# Mutating a nanobody against a molybdopterin synthase sulfur carrier subunit

A phenylalanine in the tail of the chain, just ahead of the closing Ala-Gly-Gly, was the most distinctive residue of this site. The target was the sulfur carrier subunit of molybdopterin synthase from Actinomycetes, and the binder was a nanobody. Every structure and binding effect described here was predicted by computation rather than measured.

Target sequence: MEPVRVRLFAAAREAAGTSETTAEVATLGDLLDDLMRRYEDLGPVLTRCSVLLDGTRTTDRATVIPAGGTVDVLPPFAGG

Starting nanobody: QVQLVESGGGSVQAGGSLRLSCAASGRTEDIIFMAWFRQAPGKERENVAVILLDTGATYYAESVKGRFTISRDNAKNTVYLQMNSLKPEDTAVYYCAAYTEGDDEASDDDFFNYWGQGTQVTVSS

Residues were numbered sequentially along each chain, without an antibody numbering scheme. Each mutant was compared with the parent sequence, the best design at that point.

At the start, the binder's Phe33, Asn47, Val50, Tyr59 and Phe112 surrounded that tail phenylalanine, target Phe77. Binder Ile32 and Phe33 covered target Phe9, and binder Asp54 formed a salt bridge with target Arg7.

## 1. D104T and D109W

These two CDR3 mutations were predicted to be tolerated, with no clear gain, so the parent sequence stayed. Binder Asp109 gave up a salt bridge to target Arg48, and the tryptophan rested on target Pro76 instead. Thr104 lost a faint contact with target Glu14. The new packing may have roughly offset the losses.

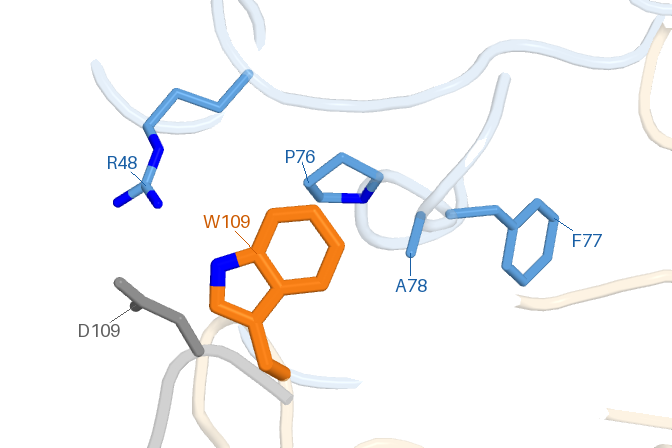
D109W near target Arg48, Pro76 and Phe77, with the old side chain gray, the new one orange and target residues blue. These views use one predicted model apiece and draw its polar contacts as dashes; the text follows the consensus of the predictions, so the two can differ.

## 2. A57G and Y59Q

The modelled interaction became stronger with this CDR2 pair, which gave the new parent sequence. Binder Tyr59 had lain against target Arg57 and Phe77, whereas glutamine hydrogen-bonded to target Ser50 and the Pro75 backbone. Binder position 57 remained peripheral, and the framework gained contact with target Gly79. The amide's hydrogen bonds were a plausible cause, although neither mutation was tested alone.

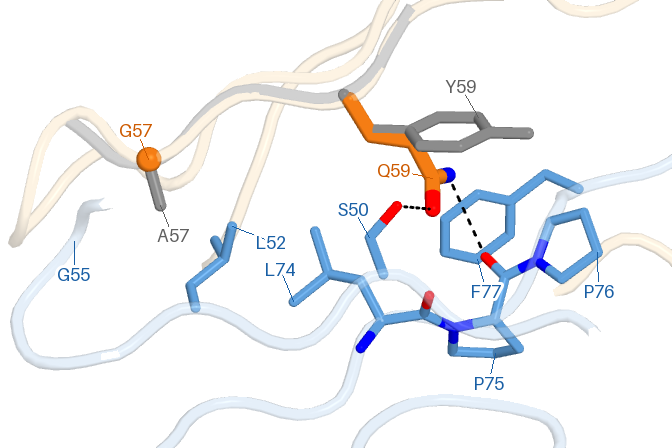
Y59Q and A57G near target Ser50, Leu52 and Pro75, with the old binder laid onto the new pose.

## 3. F111Y

F111Y, in CDR3, was superior by the score and was carried forward. The binder's ring kept its packing on target Ala10, Ala11 and Glu14 and also reached Phe77. Its added hydroxyl probably explained the gain, since it supplied a hydrogen bond to Glu14 without sacrificing the aromatic surface.

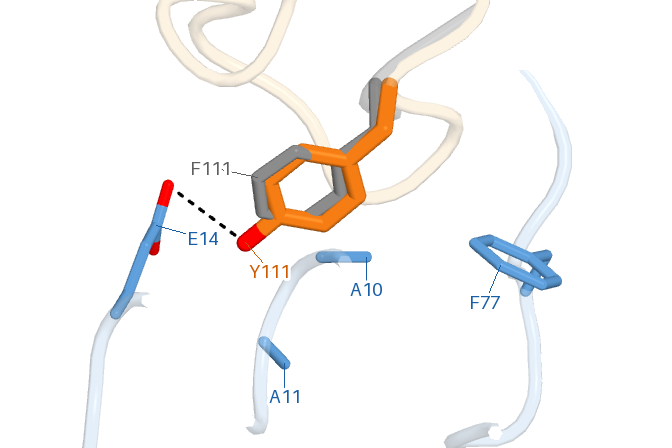
F111Y beside target Ala10, Ala11, Glu14 and Phe77.

## 4. I32V and Y111I

Together, I32V and Y111I weakened the modelled interaction and were discarded. In CDR1, binder Val32 still covered target Phe9. The shorter, nonpolar Ile111 retained target Ala10 and Phe77 but lost Ala11 and Glu14, including the hydrogen bond, which made it the likelier cause.

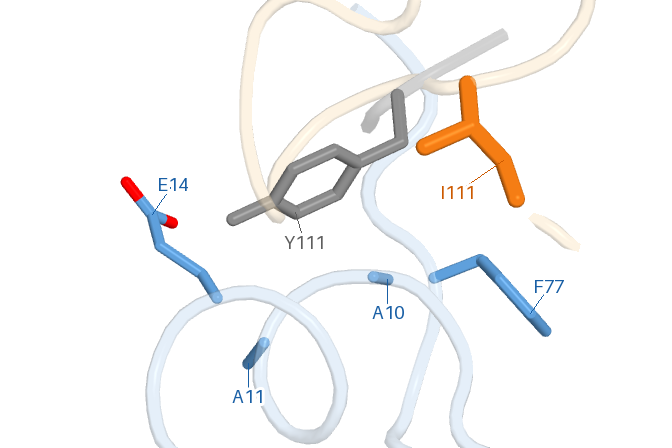
Y111I with target Ala10, Ala11, Glu14 and Phe77.

## 5. D104T and D109W

On the current parent sequence, this pair was predicted to be severely damaging and was not kept. Binder Asp104 had by now formed a salt bridge with target Arg13, which threonine reduced to a hydrogen bond. Trp109 packed on target Arg48 and Pro76, the pose shifted, and binder Gln59 lost its bond to the target backbone. Mutations tolerated in one background could thus be costly in another.

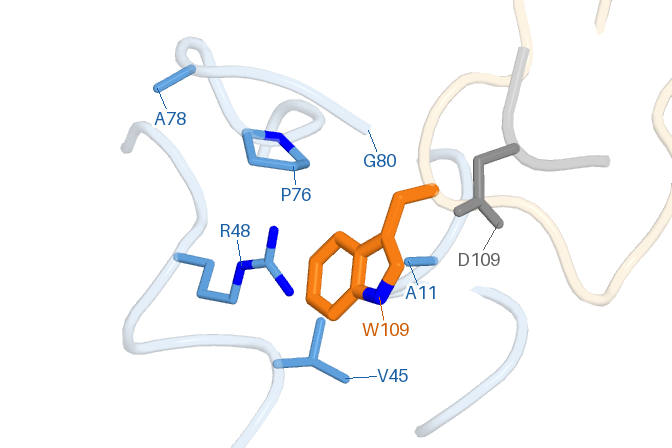
D109W among target Arg48, Pro76 and Ala78.

## 6. L52I, D103S and D104T

This triple mutant was predicted to be advantageous and became the parent sequence. In CDR2, binder Ile52 kept target Asp72 but released Phe9 and Leu74, while binder Phe33 and Val50 took up packing on Leu74. Ser103 only brushed target Arg13, and the salt bridge from binder position 104 disappeared. The contacts did not clearly explain the gain, but that bridge appeared dispensable.

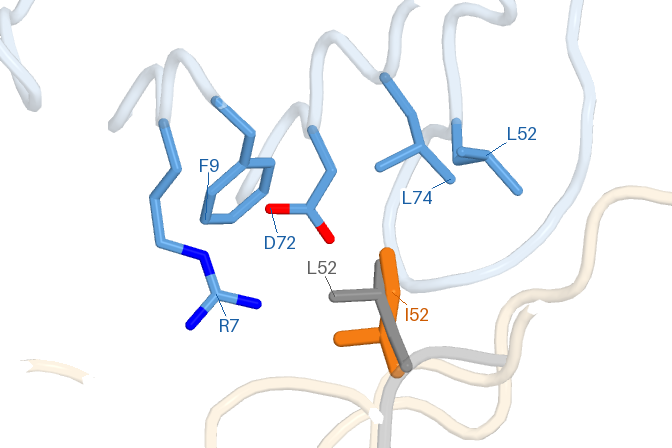
L52I near target Phe9, Asp72 and Leu74.

## 7. I52L and Q59Y

Restoring these two starting residues made the modelled interaction much weaker, and the parent sequence stood. Binder Leu52 touched more of the target, reaching its Leu52 and Leu74, though binder Val50 lost Leu74. Tyr59 packed on target Ser50 and Arg57 but made neither of glutamine's hydrogen bonds. Extra packing apparently could not replace them.

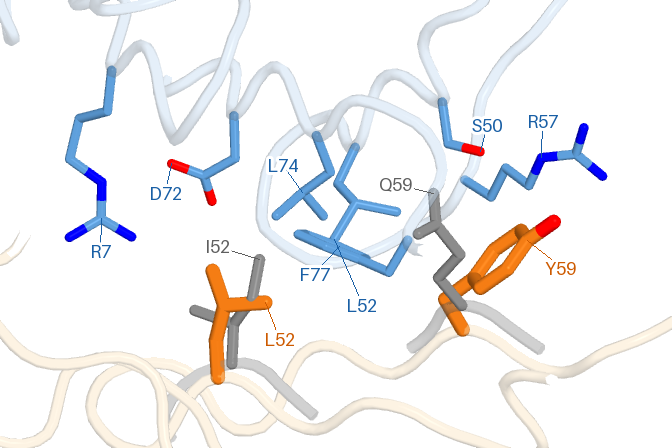
Q59Y and I52L near target Ser50, Leu52, Arg57 and Leu74.

## 8. T55I

The single CDR2 mutation T55I was far inferior by the score and was dropped. Both side chains merely grazed target Arg7, Gly55 and Asp72, yet binder Gln59 lost its bond to the Pro75 backbone and binder Tyr99 left target Phe9. A larger, nonpolar residue at this charged edge may have disturbed how the whole nanobody sat.

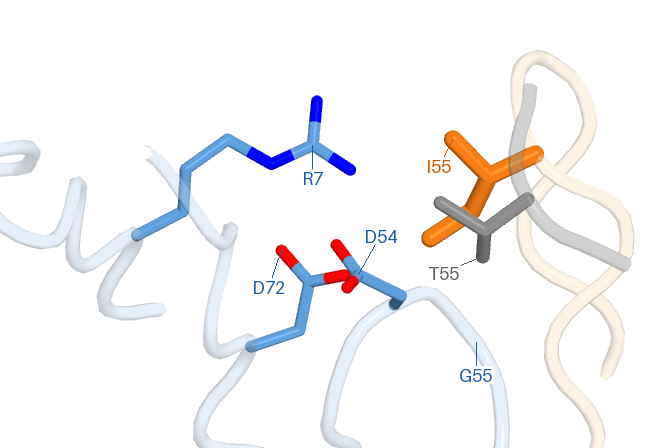
T55I beside target Arg7, Asp54, Gly55 and Asp72.

## 9. Y99I, D109P and Y111L

These three CDR3 mutations were predicted to be highly damaging and were rejected. No reliable pose emerged. Binder Tyr99 had packed on target Phe9 and Ala10 and hydrogen-bonded to the Ala10 backbone, while Tyr111 had bonded to target Glu14. Losing both rings, or constraining the loop with proline, could have been responsible.

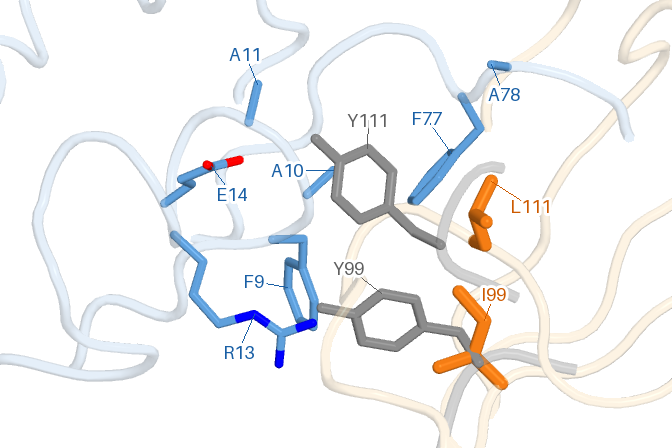
Y111L and Y99I near target Phe9, Ala10 and Glu14.

## 10. F33L and N113G

With F33L and N113G the modelled interaction grew stronger, and this mutant replaced the parent sequence. Binder Leu33 kept target Phe9 and Leu74 while giving up Phe77. Position 113 made no lasting contact before or after, but binder Glu101 gained a backbone hydrogen bond to target Arg13. Either leucine's fit or a more flexible CDR3 might have helped.

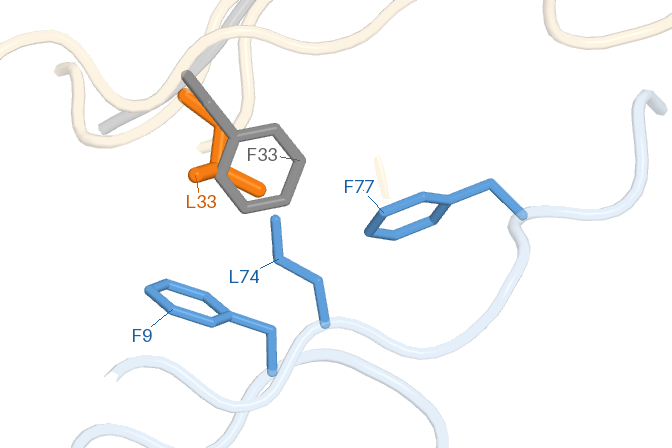
F33L with target Phe9, Leu74 and Phe77.

## 11. T55I, Y99L and F112Y

This combination was markedly inferior by the score and was set aside. Binder Leu99 lost the packing on target Phe9 and the bond to Ala10, Tyr112 came away from target Phe77, and Ile55 stayed marginal. Binder Gln59 again lost its backbone bond. Because T55I had been damaging alone, the cost of the other two remained uncertain.

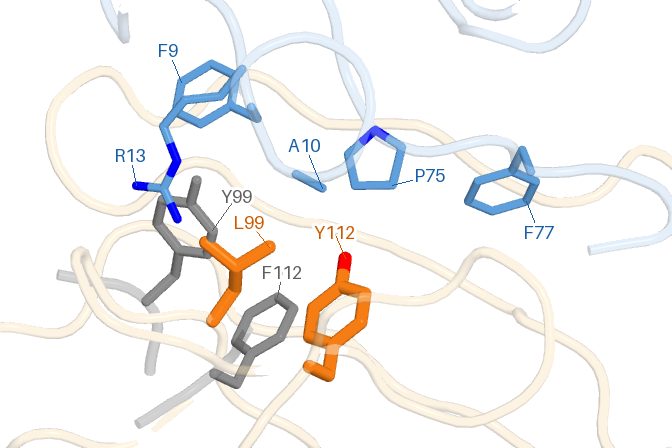
Y99L and F112Y near target Phe9, Ala10 and Phe77.

## 12. L33F and Y99I

The modelled interaction weakened sharply with L33F and Y99I, so neither was retained. Binder Phe33 regained target Phe77 but lost Leu74, and Ile99 made no lasting contact. The hydrogen bonds from binder Gln59 to the target backbone and from Glu101 to target Arg13 also vanished. Earlier parents had accommodated Phe33, which pointed toward the missing tyrosine.

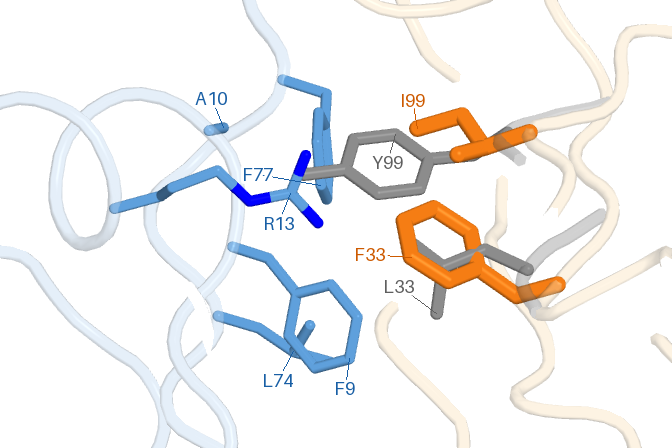
L33F and Y99I near target Phe9, Ala10 and Leu74.

## 13. I32Y, Q59W and Y99R

The prediction for this mutant was severely damaging, and it went no further. It gave no dependable pose. The mutations had replaced two binder residues covering target Phe9, one with a charged side chain, and had put a bulky ring in place of Gln59. Their individual effects could not be separated.

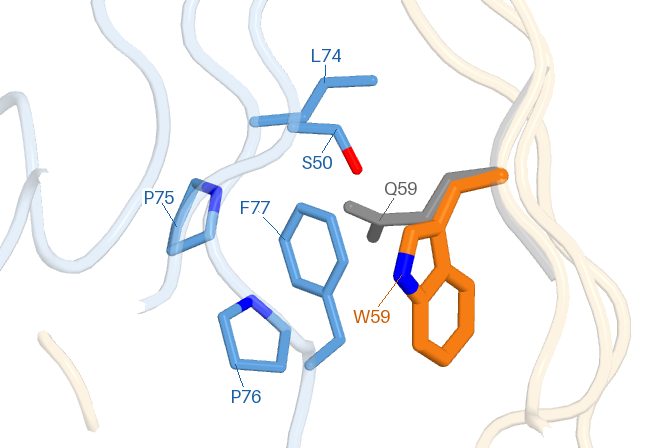
Q59W near target Ser50, Leu74 and Pro75, with the mutant laid onto the earlier design's pose.

## 14. T55D and D109N

T55D with D109N proved far inferior by the score, leaving the parent sequence unchanged. The model could not place this binder with confidence. Its Asp109 had held no steady contact, whereas Thr55 lay near target Asp54 and Asp72, which might have repelled another carboxylate. Together with T55I, this suggested that the edge suited a small, neutral, polar residue.

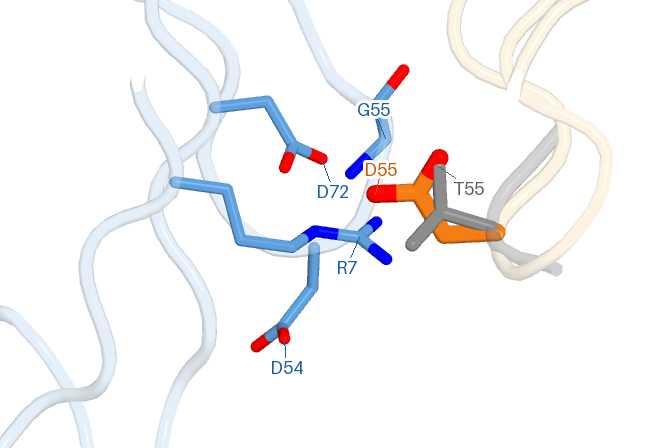
T55D near target Arg7, Asp54 and Asp72, with the mutant laid onto the earlier design's pose.

## 15. E105D and Y111K

These mutations were predicted to be tolerated but brought no clear advantage and were not adopted. Binder position 105 still only skimmed target Arg13. Lys111 lost the tyrosine's contacts and formed no salt bridge with target Glu14. Binder Asp109 moved onto target Ala10 and Ala11, perhaps compensating, so the bond to Glu14 did not seem essential.

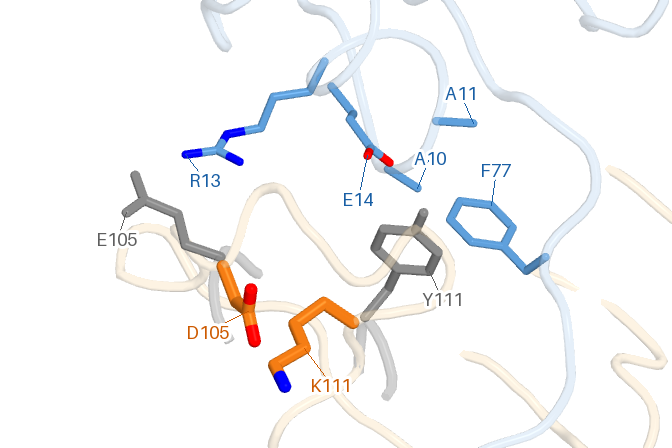
Y111K and E105D near target Ala10, Arg13 and Glu14.

## 16. G57A and Y111E

Here the modelled interaction became far weaker, and the parent sequence was retained. Binder Glu111 packed on target Ala10 and Pro75 but left Glu14, possibly through charge repulsion. Binder Ala57 pressed on target Gly55, and nearby Gln59 lost both hydrogen bonds. Either mutation could have caused the decline.

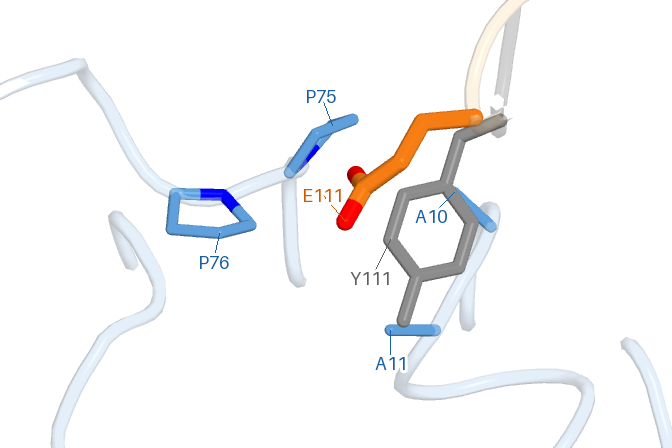
Y111E near target Ala10, Ala11 and Pro75, with the old binder laid onto the new pose.

## What the target wanted from a binder

The best design was mutant 10, which carried F33L, L52I, A57G, Y59Q, D103S, D104T, F111Y and N113G. It was far superior to the start by the score, and its interface was predicted with confidence.

Final nanobody: QVQLVESGGGSVQAGGSLRLSCAASGRTEDIILMAWFRQAPGKERENVAVIILDTGGTQYAESVKGRFTISRDNAKNTVYLQMNSLKPEDTAVYYCAAYTEGSTEASDDDYFGYWGQGTQVTVSS

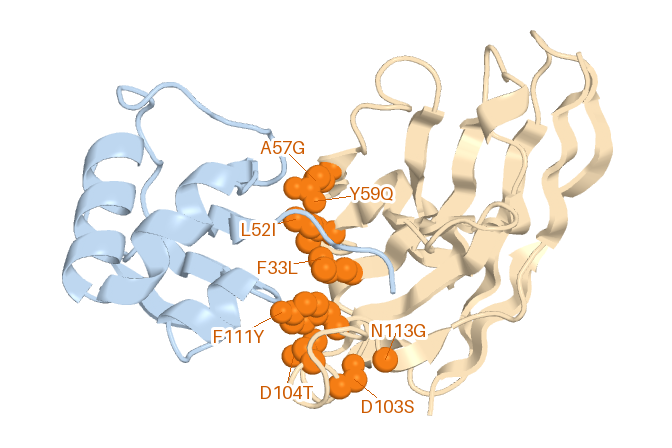
The whole final complex, with the target pale blue, the binder pale orange and side chains that differ from the start as orange spheres.

The predictions favored a hydrophobic center, with binder Ile32, Leu33 and Ile52 covering target Phe9 and Leu74, and binder Val50 and Phe112 against target Phe77. Around it, they favored well-placed polar groups. Binder Gln59 bonded to target Ser50 and the Pro75 backbone, Tyr99 to the Ala10 backbone, and Tyr111 to Glu14. Binder Asp54, never varied, paired with target Arg7, while the Glu101 backbone and Thr104 engaged target Arg13.

The predictions argued against isoleucine or aspartate at binder position 55, large rings at 59, glutamate at 111 and any replacement of Tyr99. Only T55I was isolated among these, so the other warnings remained inferences from combined mutations.